Q: The site on chemotaxis protein CheX, from Actinomycetes, mixes charged and polar side chains with nonpolar patches. How can a binder cover the greasy parts while giving the polar groups suitable partners? Take this 77-residue minibinder as the starting point.

Target: MSGTDVALPTHLPEPKQVKDLFTDLLDRAVELRPGPPFAVSPSYPASIASFVDDRLIVRAVVALDLPLSAHLGSALALVPASGAEAAIEDGALPDSTAEGLSEVFNVMASLFNTEETAHVKLYQAHCSGAQLPHDARARTQILGRREDYLVDVAGYGSGRLAVVLC

Starting binder: SKKKEEKRKKRYKKMREKQLKFLEKMSKVLMLPLDPSLWTEEQKKEYKEGDKLMEENDKFWDKLMEEYEKEEKEENQ

The two are predicted to dock like this:
């Protein structure tokens, strides 16, 4: 009878956990360094993933700007770097890159799940180029409990990542 | 430099104030069911009313991102 459900918190992952997740997932070096916060707008497109607990409360959102969306998605889908650059120029991810990016988001749920935290899962992802819901965009702008990174994917390129607790 | 650090702190404070006000104004939208197929007509209207707030917020962030990009170029010279 260990089923007493106490509302558990959500914690920001450590930078090393994020780096290790990307490195393991992509089987290539990924470097992170602190960056400024950013927001998604028509002038600055990005991909957003929302993570919910068992009560469908959004506990975290992750945002990747368009360049990082393309680099991470392409690296996982084994699309060449030139294809990632083309997607950045097009402002939209091809299907294989978007599928790769969706898998990245799905795996990222593990960054929030420990014995001491609420269990979360990916609720929805919106890849760059799609129209983004107001609530997802607004949540990426929550300040206070967030980490923002400049990310470099070896063999591909760089972009911006925001990890935001809600 | 200390001048540069003070400018960054002041900009961050302004950003926090703006975003707290934005989130307060968006509260009705944030309280909507996550699945839009569950929205009533009144809830759809509440979501639509968020269009203006998002547009105003976009203008604020566009200006801020321009400032960051300008500073990055100056630092790399």
């Amino acid at each position: 009878m260990s089923g007493t459900d106490v509302a558990l918190p959500t914690h920001l992952p450590e930078p090393k956990q994020v780096k290790d997740l990307f490195t393991d997932l992509l089987d290539r070096a990924v470097e992170l360094r602190p960056g400024p916060p950013f927001a998604v707008s028509p002038s600055y497109p990005a991909s957003i993933a929302s993570f919910v607990d068992d009560r469908l409360i959004v506990r975290a959102v992750v945002a990747l700007d368009l360049p990082l969306s393309a680099h991470l998605g392409s690296a996982l889908a084994l699309v060449p770097a030139s294809g990632a650059e083309a997607a950045i120029e097009d402002g939209a991810l091809p299907d294989s890159t978007a599928e790769g990016l969706s898998e990245v988001f799905n795996v990222m749920a593990s960054l929030f799940n420990t014995e001491e935290t609420a269990h979360v899962k990916l609720y929805q992802a919106h890849c760059s180029g799609a129209q983004l819901p107001h609530d997802a965009r607004a949540r990426t702008q929550i300040l206070g409990r967030r980490e923002d990174y400049l990310v470099d994917v070896a063999g591909y390129g760089s972009g911006r990542l925001a990890v935001v607790l809600c | 430099s200390k001048k540069k650090e003070e400018k960054r702190k002041k900009r961050y404070k302004k950003m926090r104030e703006k975003q707290l006000k934005f989130l307060e104004k968006m509260s009705k939208v944030l309280m909507l069911p996550l699945d839009p197929s569950l929205w009533t007509e009144e809830q759809k209207k509440e979501y639509k009313e968020g269009d203006k707030l998002m547009e105003e917020n976009d203008k604020f962030w566009d200006k801020l991102m321009e400032e960051y990009e300008k500073e990055e170029k100056e630092e790399n010279q």

A: The binder lays two helices and their connecting loop against the site, and each round is compared with the best design so far. Every structure and effect here comes from a prediction model, with no binding measured.

Q: The first round is Asp51→Leu, in the binder's second helix. What follows when this aspartate, hydrogen-bonded to the target's His134, turns nonpolar?

A: The substitution is predicted to be very harmful. Leucine still touches His134 but cannot hydrogen-bond to it, and the binder's Tyr47 loses its bond to that histidine's backbone. Contact alone seems a poor replacement for a polar partner.

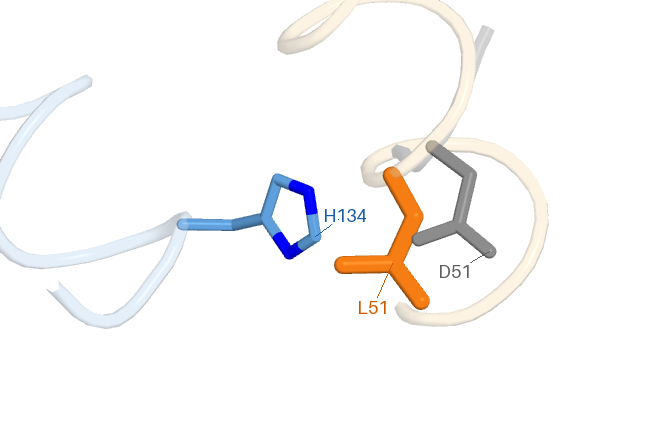
Asp51→Leu beside the target's His134, with the old binder overlaid on the new pose, the old side chain gray, the new one orange and target residues blue. In every panel, a dashed line is a polar contact in that particular model; the discussion ignores those that don't recur across predictions.

Q: Leu30, in the first helix, rests against the target's Asp135 and Arg139, and its backbone hydrogen-bonds to Arg139. What about Leu30→Lys?

A: Predicted binding diminishes sharply, and the variant cannot be placed reliably. Although Asp135 might attract a lysine, this spot may need a compact nonpolar side chain.

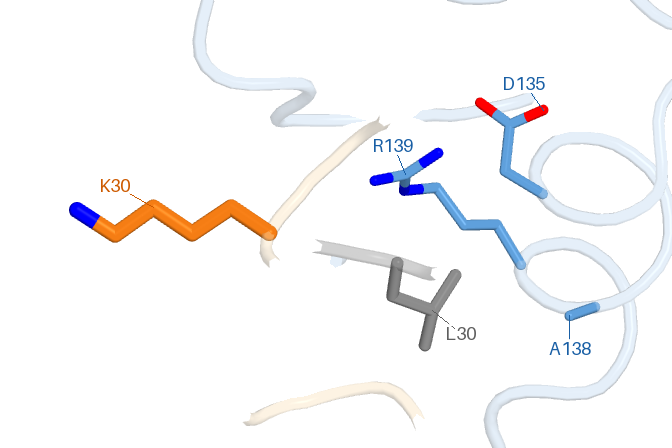
Leu30→Lys overlaid on the earlier pose, near the target's Asp135, Ala138 and Arg139.

Q: Leu23, also in the first helix, touches the target's Ile142. How does Leu23→Tyr fare?

A: It is predicted to be harmless, with no real gain, so leucine stays. Tyrosine keeps the contact with Ile142, suggesting that either hydrophobic shape can cover it.

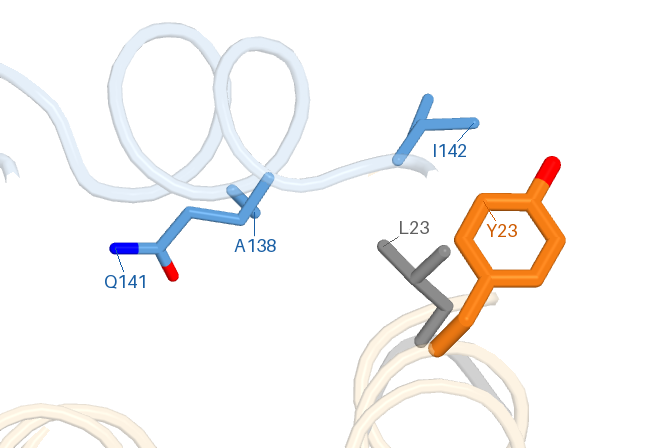
Leu23→Tyr with the target's Ala138, Gln141 and Ile142.

Q: And Leu30→Arg, at the leucine lying against the target's Asp135 and Arg139?

A: This is predicted to diminish binding greatly. The pose shifts, and the arginine finds no lasting partner. As with lysine, a long, positively charged chain probably sits badly beside Arg139.

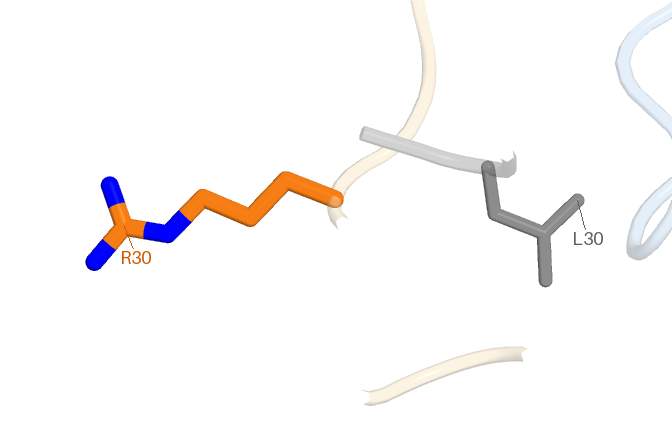
Leu30→Arg with the old binder overlaid on the new pose and no target residue near enough to draw.

Q: Next come Arg16→Asp and Leu34→Ile together. Arg16, in the first helix, touches the target's Leu143, while Leu34, in the loop, meets its Val58 and Tyr123.

A: The pair is predicted to be harmful. Aspartate still touches Leu143, and isoleucine keeps leucine's contacts while reaching the target's Val52. Those contacts do not explain the decline, and neither substitution can be singled out.

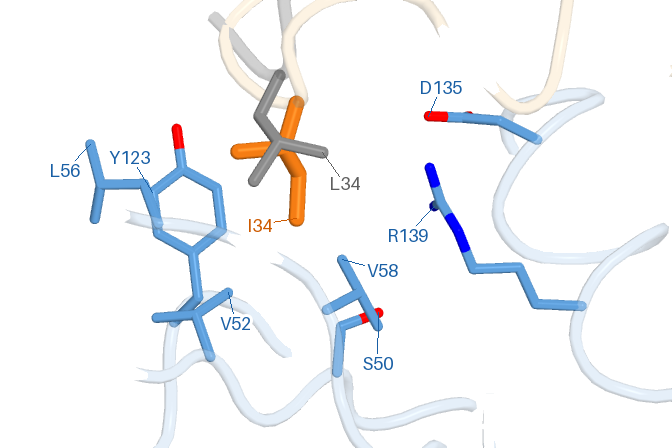
Leu34→Ile among target residues including Val52, Leu56, Val58 and Tyr123.

Q: Trp61, in the second helix, covers the target's Phe38, Ala39 and Gln141, and hydrogen-bonds to Gln141. What does Trp61→Leu do?

A: It is predicted to boost binding, and it joins the best design so far. Leucine keeps touching Ala39 and Gln141 but gives up Phe38 and the hydrogen bond, while the binder's Met65 now reaches Ala39. Perhaps the smaller side chain lets the helix settle more comfortably.

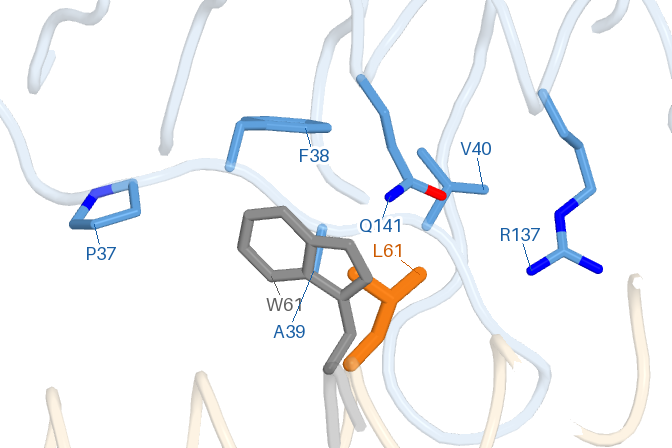
Trp61→Leu near the target's Phe38, Ala39 and Gln141.

Q: On that Leu61 design, consider Tyr47→Thr with Asn57→Ser, both in the second helix. Tyr47 leans on the target's His134 and bonds to its backbone, and Asn57 hydrogen-bonds to the target's Gln141.

A: Together they are predicted to be severely harmful, leaving no trustworthy placement. Both replacements carry hydroxyls but may be too short to reach the old partners. Their separate effects are unknown.

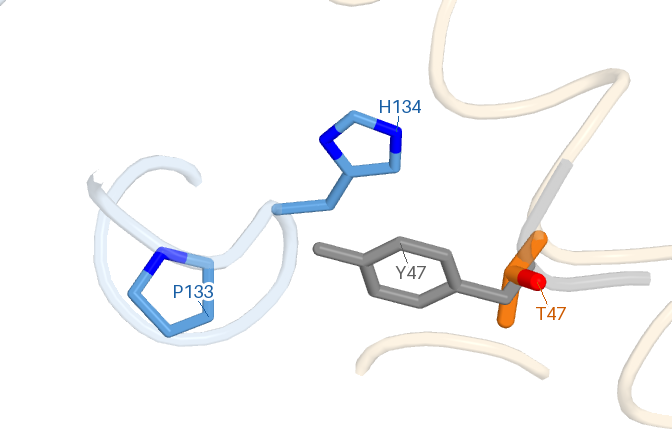
Tyr47→Thr overlaid on the earlier pose, beside the target's Pro133 and His134.

Q: Met26, in the first helix, also lies against the target's His134. What happens with Met26→Ser?

A: A large loss of binding is predicted, and the binder's position becomes uncertain. Serine is small and polar, so it probably leaves bare the surface that methionine covers.

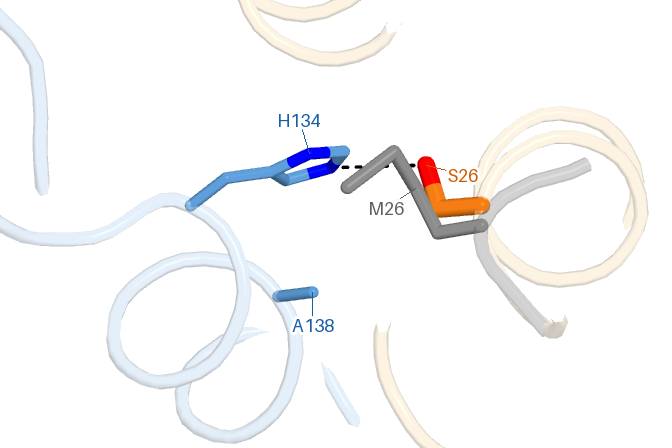
Met26→Ser near the target's His134 and Ala138.

Q: What if Met26→Tyr puts a ring at that same contact with His134?

A: That is predicted to be harmless, though no better, and methionine stays. Tyrosine touches the target's His134, Asp135 and Ala138 and hydrogen-bonds to the Asp135 backbone. The binder's Val29 and Tyr47 lose some packing nearby, which may offset the gains.

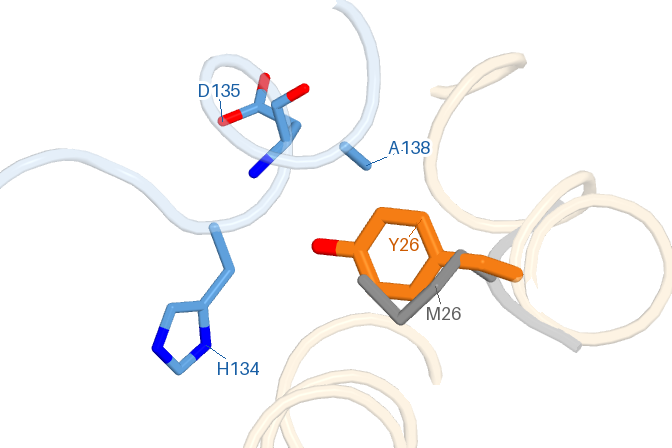
Met26→Tyr with the target's His134, Asp135 and Ala138.

Q: The next round pairs Asp62→Glu and Tyr68→Phe in the second helix. Asp62 hydrogen-bonds to the target's Ser41 and Ser43 and touches its Tyr44, while Tyr68 rests on its Pro36 and Pro37.

A: Binding is predicted to diminish. Glutamate bonds to Ser43 but only touches Ser41 and Tyr44, and phenylalanine makes no persistent contact. Either the altered serine bonding or the lost proline contact could be responsible.

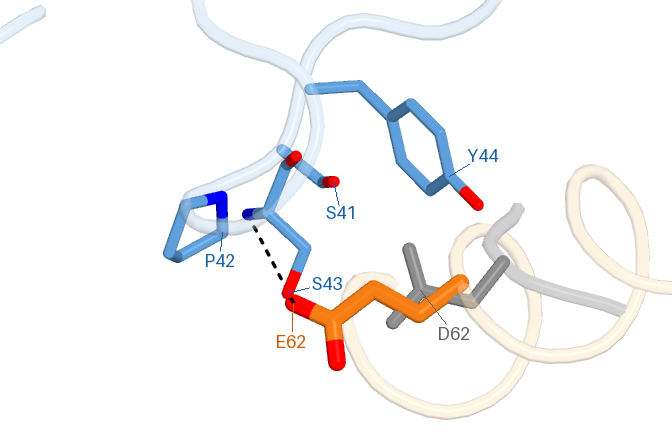
Asp62→Glu beside the target's Ser41, Pro42, Ser43 and Tyr44.

Q: How about Arg16→Ile with Met26→Trp? The old residues touch the target's Leu143 and His134, respectively.

A: The combination is predicted to be very harmful. Isoleucine loses hold of Leu143, while tryptophan spreads over the target's His134, Asp135 and Ala138. Tyrosine is tolerated across those same residues, so the cause could be tryptophan's greater bulk, the loss of Arg16, or both.

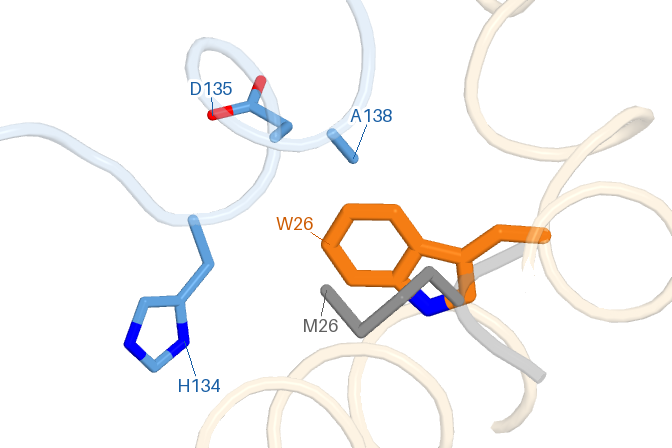
Met26→Trp against the target's His134, Asp135 and Ala138.

Q: Now take Lys13→Glu and Gln19→Ser in the first helix. Lys13 has no lasting target contact, and Gln19 touches the target's Leu143.

A: This pair is predicted to be helpful, and both substitutions join Leu61 in the best design so far. Ser19 hydrogen-bonds to the target's Gln141, and the binder's Met15 regains contact with the target's Pro37. Glu13 stays off the interface, though it might ease repulsion in a lysine-rich helix. The new bond is a plausible reason, but the credit cannot be divided.

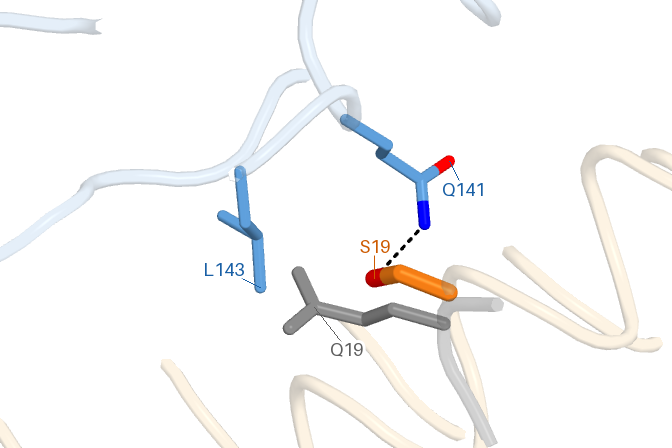
Gln19→Ser near the target's Gln141 and Leu143.

Q: From there, what does Asp51→Lys do, reversing the charge of the residue bonded to the target's His134?

A: It is predicted to diminish binding heavily. Lysine makes no stable contact with the target. Taken with the leucine variant, this suggests that His134 favors a short hydrogen-bond acceptor here.

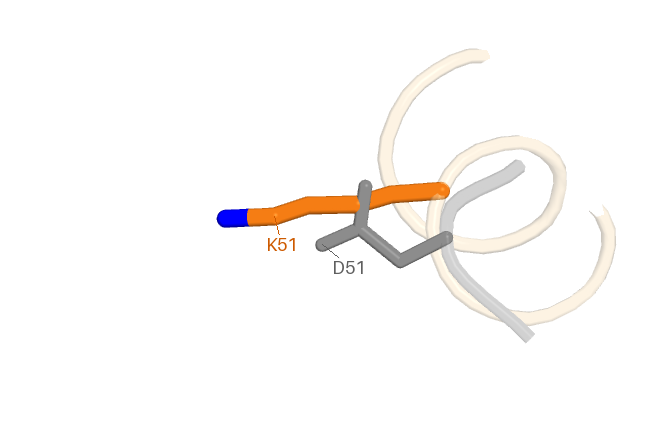
Asp51→Lys with the old binder overlaid on the new pose and no target residue within drawing range.

Q: And Tyr47→Lys, replacing the tyrosine that touches the target's His134 and bonds to its backbone?

A: The predicted effect is strongly harmful. Lysine does not engage the target, and the binder's Met26 also slips off His134. Tyrosine's rigid ring and hydroxyl probably help organize this patch, in keeping with the round that included Thr47.

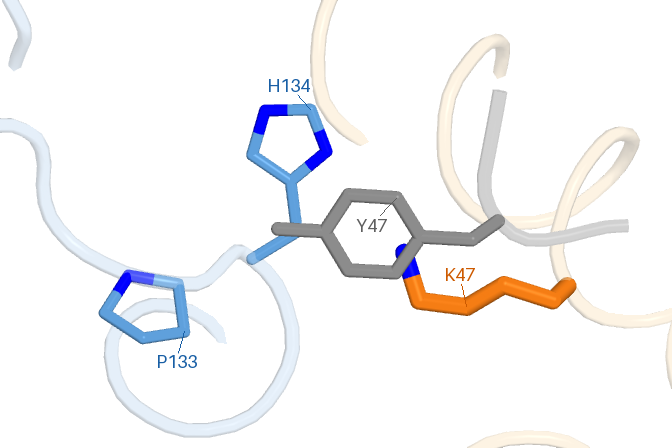
Tyr47→Lys beside the target's Pro133 and His134.

Q: Glu69, late in the second helix, touches and hydrogen-bonds to the target's Tyr44. What comes of Glu69→Asp?

A: The shortening is predicted to be harmless but brings no advantage, so glutamate is kept. Aspartate leaves Tyr44 and forms a salt bridge with the target's Arg160, apparently an even trade.

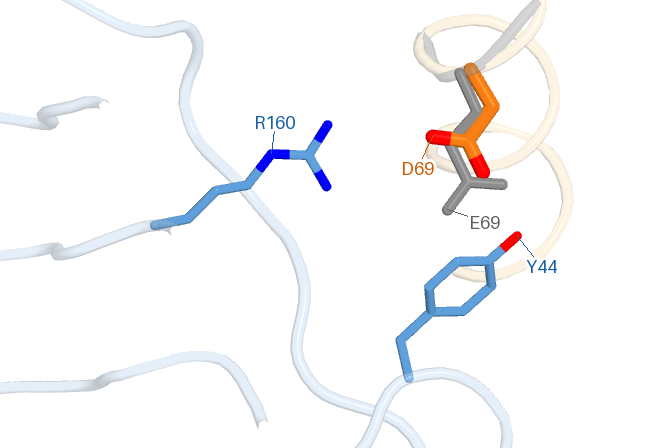
Glu69→Asp with the target's Tyr44 and Arg160.

Q: What about Asp35→Glu with Met54→Ala? Asp35, in the loop, only grazes the target's Tyr123, while Met54, in the second helix, lies against its His134 and Arg137.

A: These are predicted to diminish binding substantially. Glutamate gains a hydrogen bond to Tyr123, but alanine reaches only His134, and the binder's Tyr47 loses its bond to that histidine's backbone. A gap left by methionine is a likely cause, although the glutamate cannot be cleared.

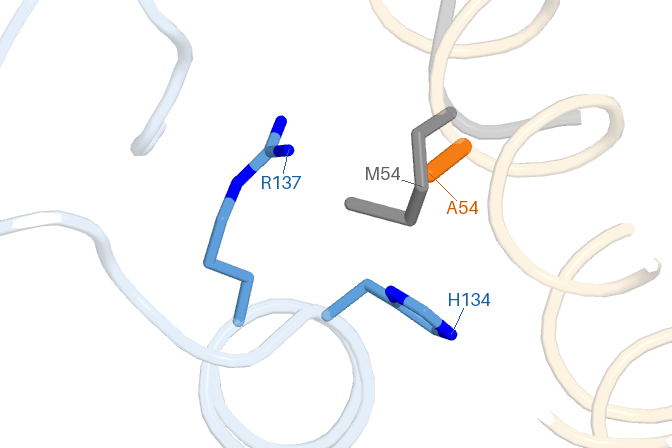
Met54→Ala near the target's His134 and Arg137.

Q: Does Leu30→Trp, a larger nonpolar residue, suit the spot where leucine meets the target's Asp135 and Arg139?

A: It is predicted to be highly harmful, and no dependable binding arrangement emerges. Charge therefore cannot explain every loss at this position. Leucine's size and shape probably matter too.

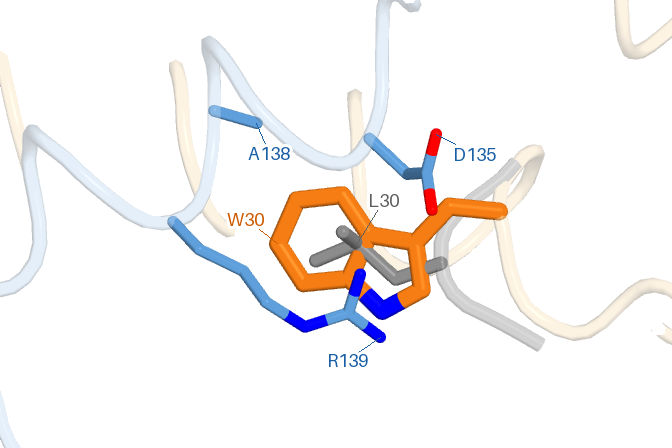
Leu30→Trp overlaid on the earlier pose, by the target's Asp135, Ala138 and Arg139.

Q: Consider Met54→Leu with Tyr68→Arg. The methionine touches the target's His134 and Arg137, and the tyrosine its Pro36.

A: Predicted binding is essentially unchanged, and neither substitution is carried forward. Leucine preserves methionine's contacts. Arginine touches Pro36 and hydrogen-bonds to the target's Pro37 backbone, but its charge sits near the target's Arg160, possibly cancelling that benefit.

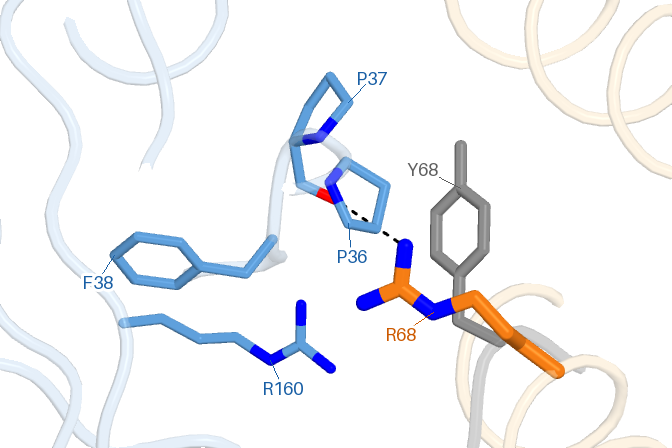
Tyr68→Arg with the target's Pro36, Pro37, Phe38 and Arg160.

Q: Which design is best overall?

A: The one carrying Lys13→Glu, Gln19→Ser and Trp61→Leu. It is predicted to bind better than the start, with a confidently modelled interface.

Its sequence is: SKKKEEKRKKRYEKMREKSLKFLEKMSKVLMLPLDPSLWTEEQKKEYKEGDKLMEENDKFLDKLMEEYEKEEKEENQ

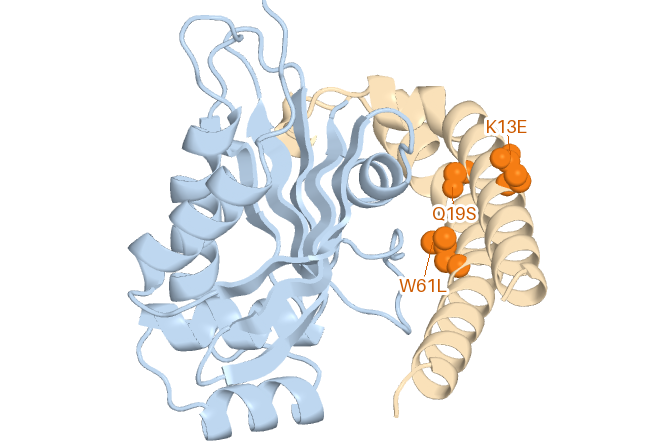
The whole final complex, with the target pale blue, the binder pale orange and side chains that differ from the start as orange spheres.

Q: So what does this target want from a binder?

A: The predictions favor a close fit around the target's helical stretch from His134 to Gln141. His134 is best served by the binder's Tyr47 and Asp51 as hydrogen-bond partners, with methionine or tyrosine at position 26 and methionine or perhaps leucine at 54. Beside the target's Asp135 and Arg139, binder position 30 favors leucine over everything else tried.

Near the target's Gln141, the predictions prefer leucine to tryptophan at binder position 61, and favor Ser19 at least when paired with Glu13. Binder position 23 accepts leucine or tyrosine, and 69 either acid. The best design also keeps Asp58 paired with the target's Arg137 and Asp62 with its serines, though neither is tested alone.

The changes to avoid, by these predictions, are positive charge at binder positions 30, 47 or 51, tryptophan at 30, leucine at 51, and shrinking the side chains around His134. Extra contacts alone do not ensure better predicted binding.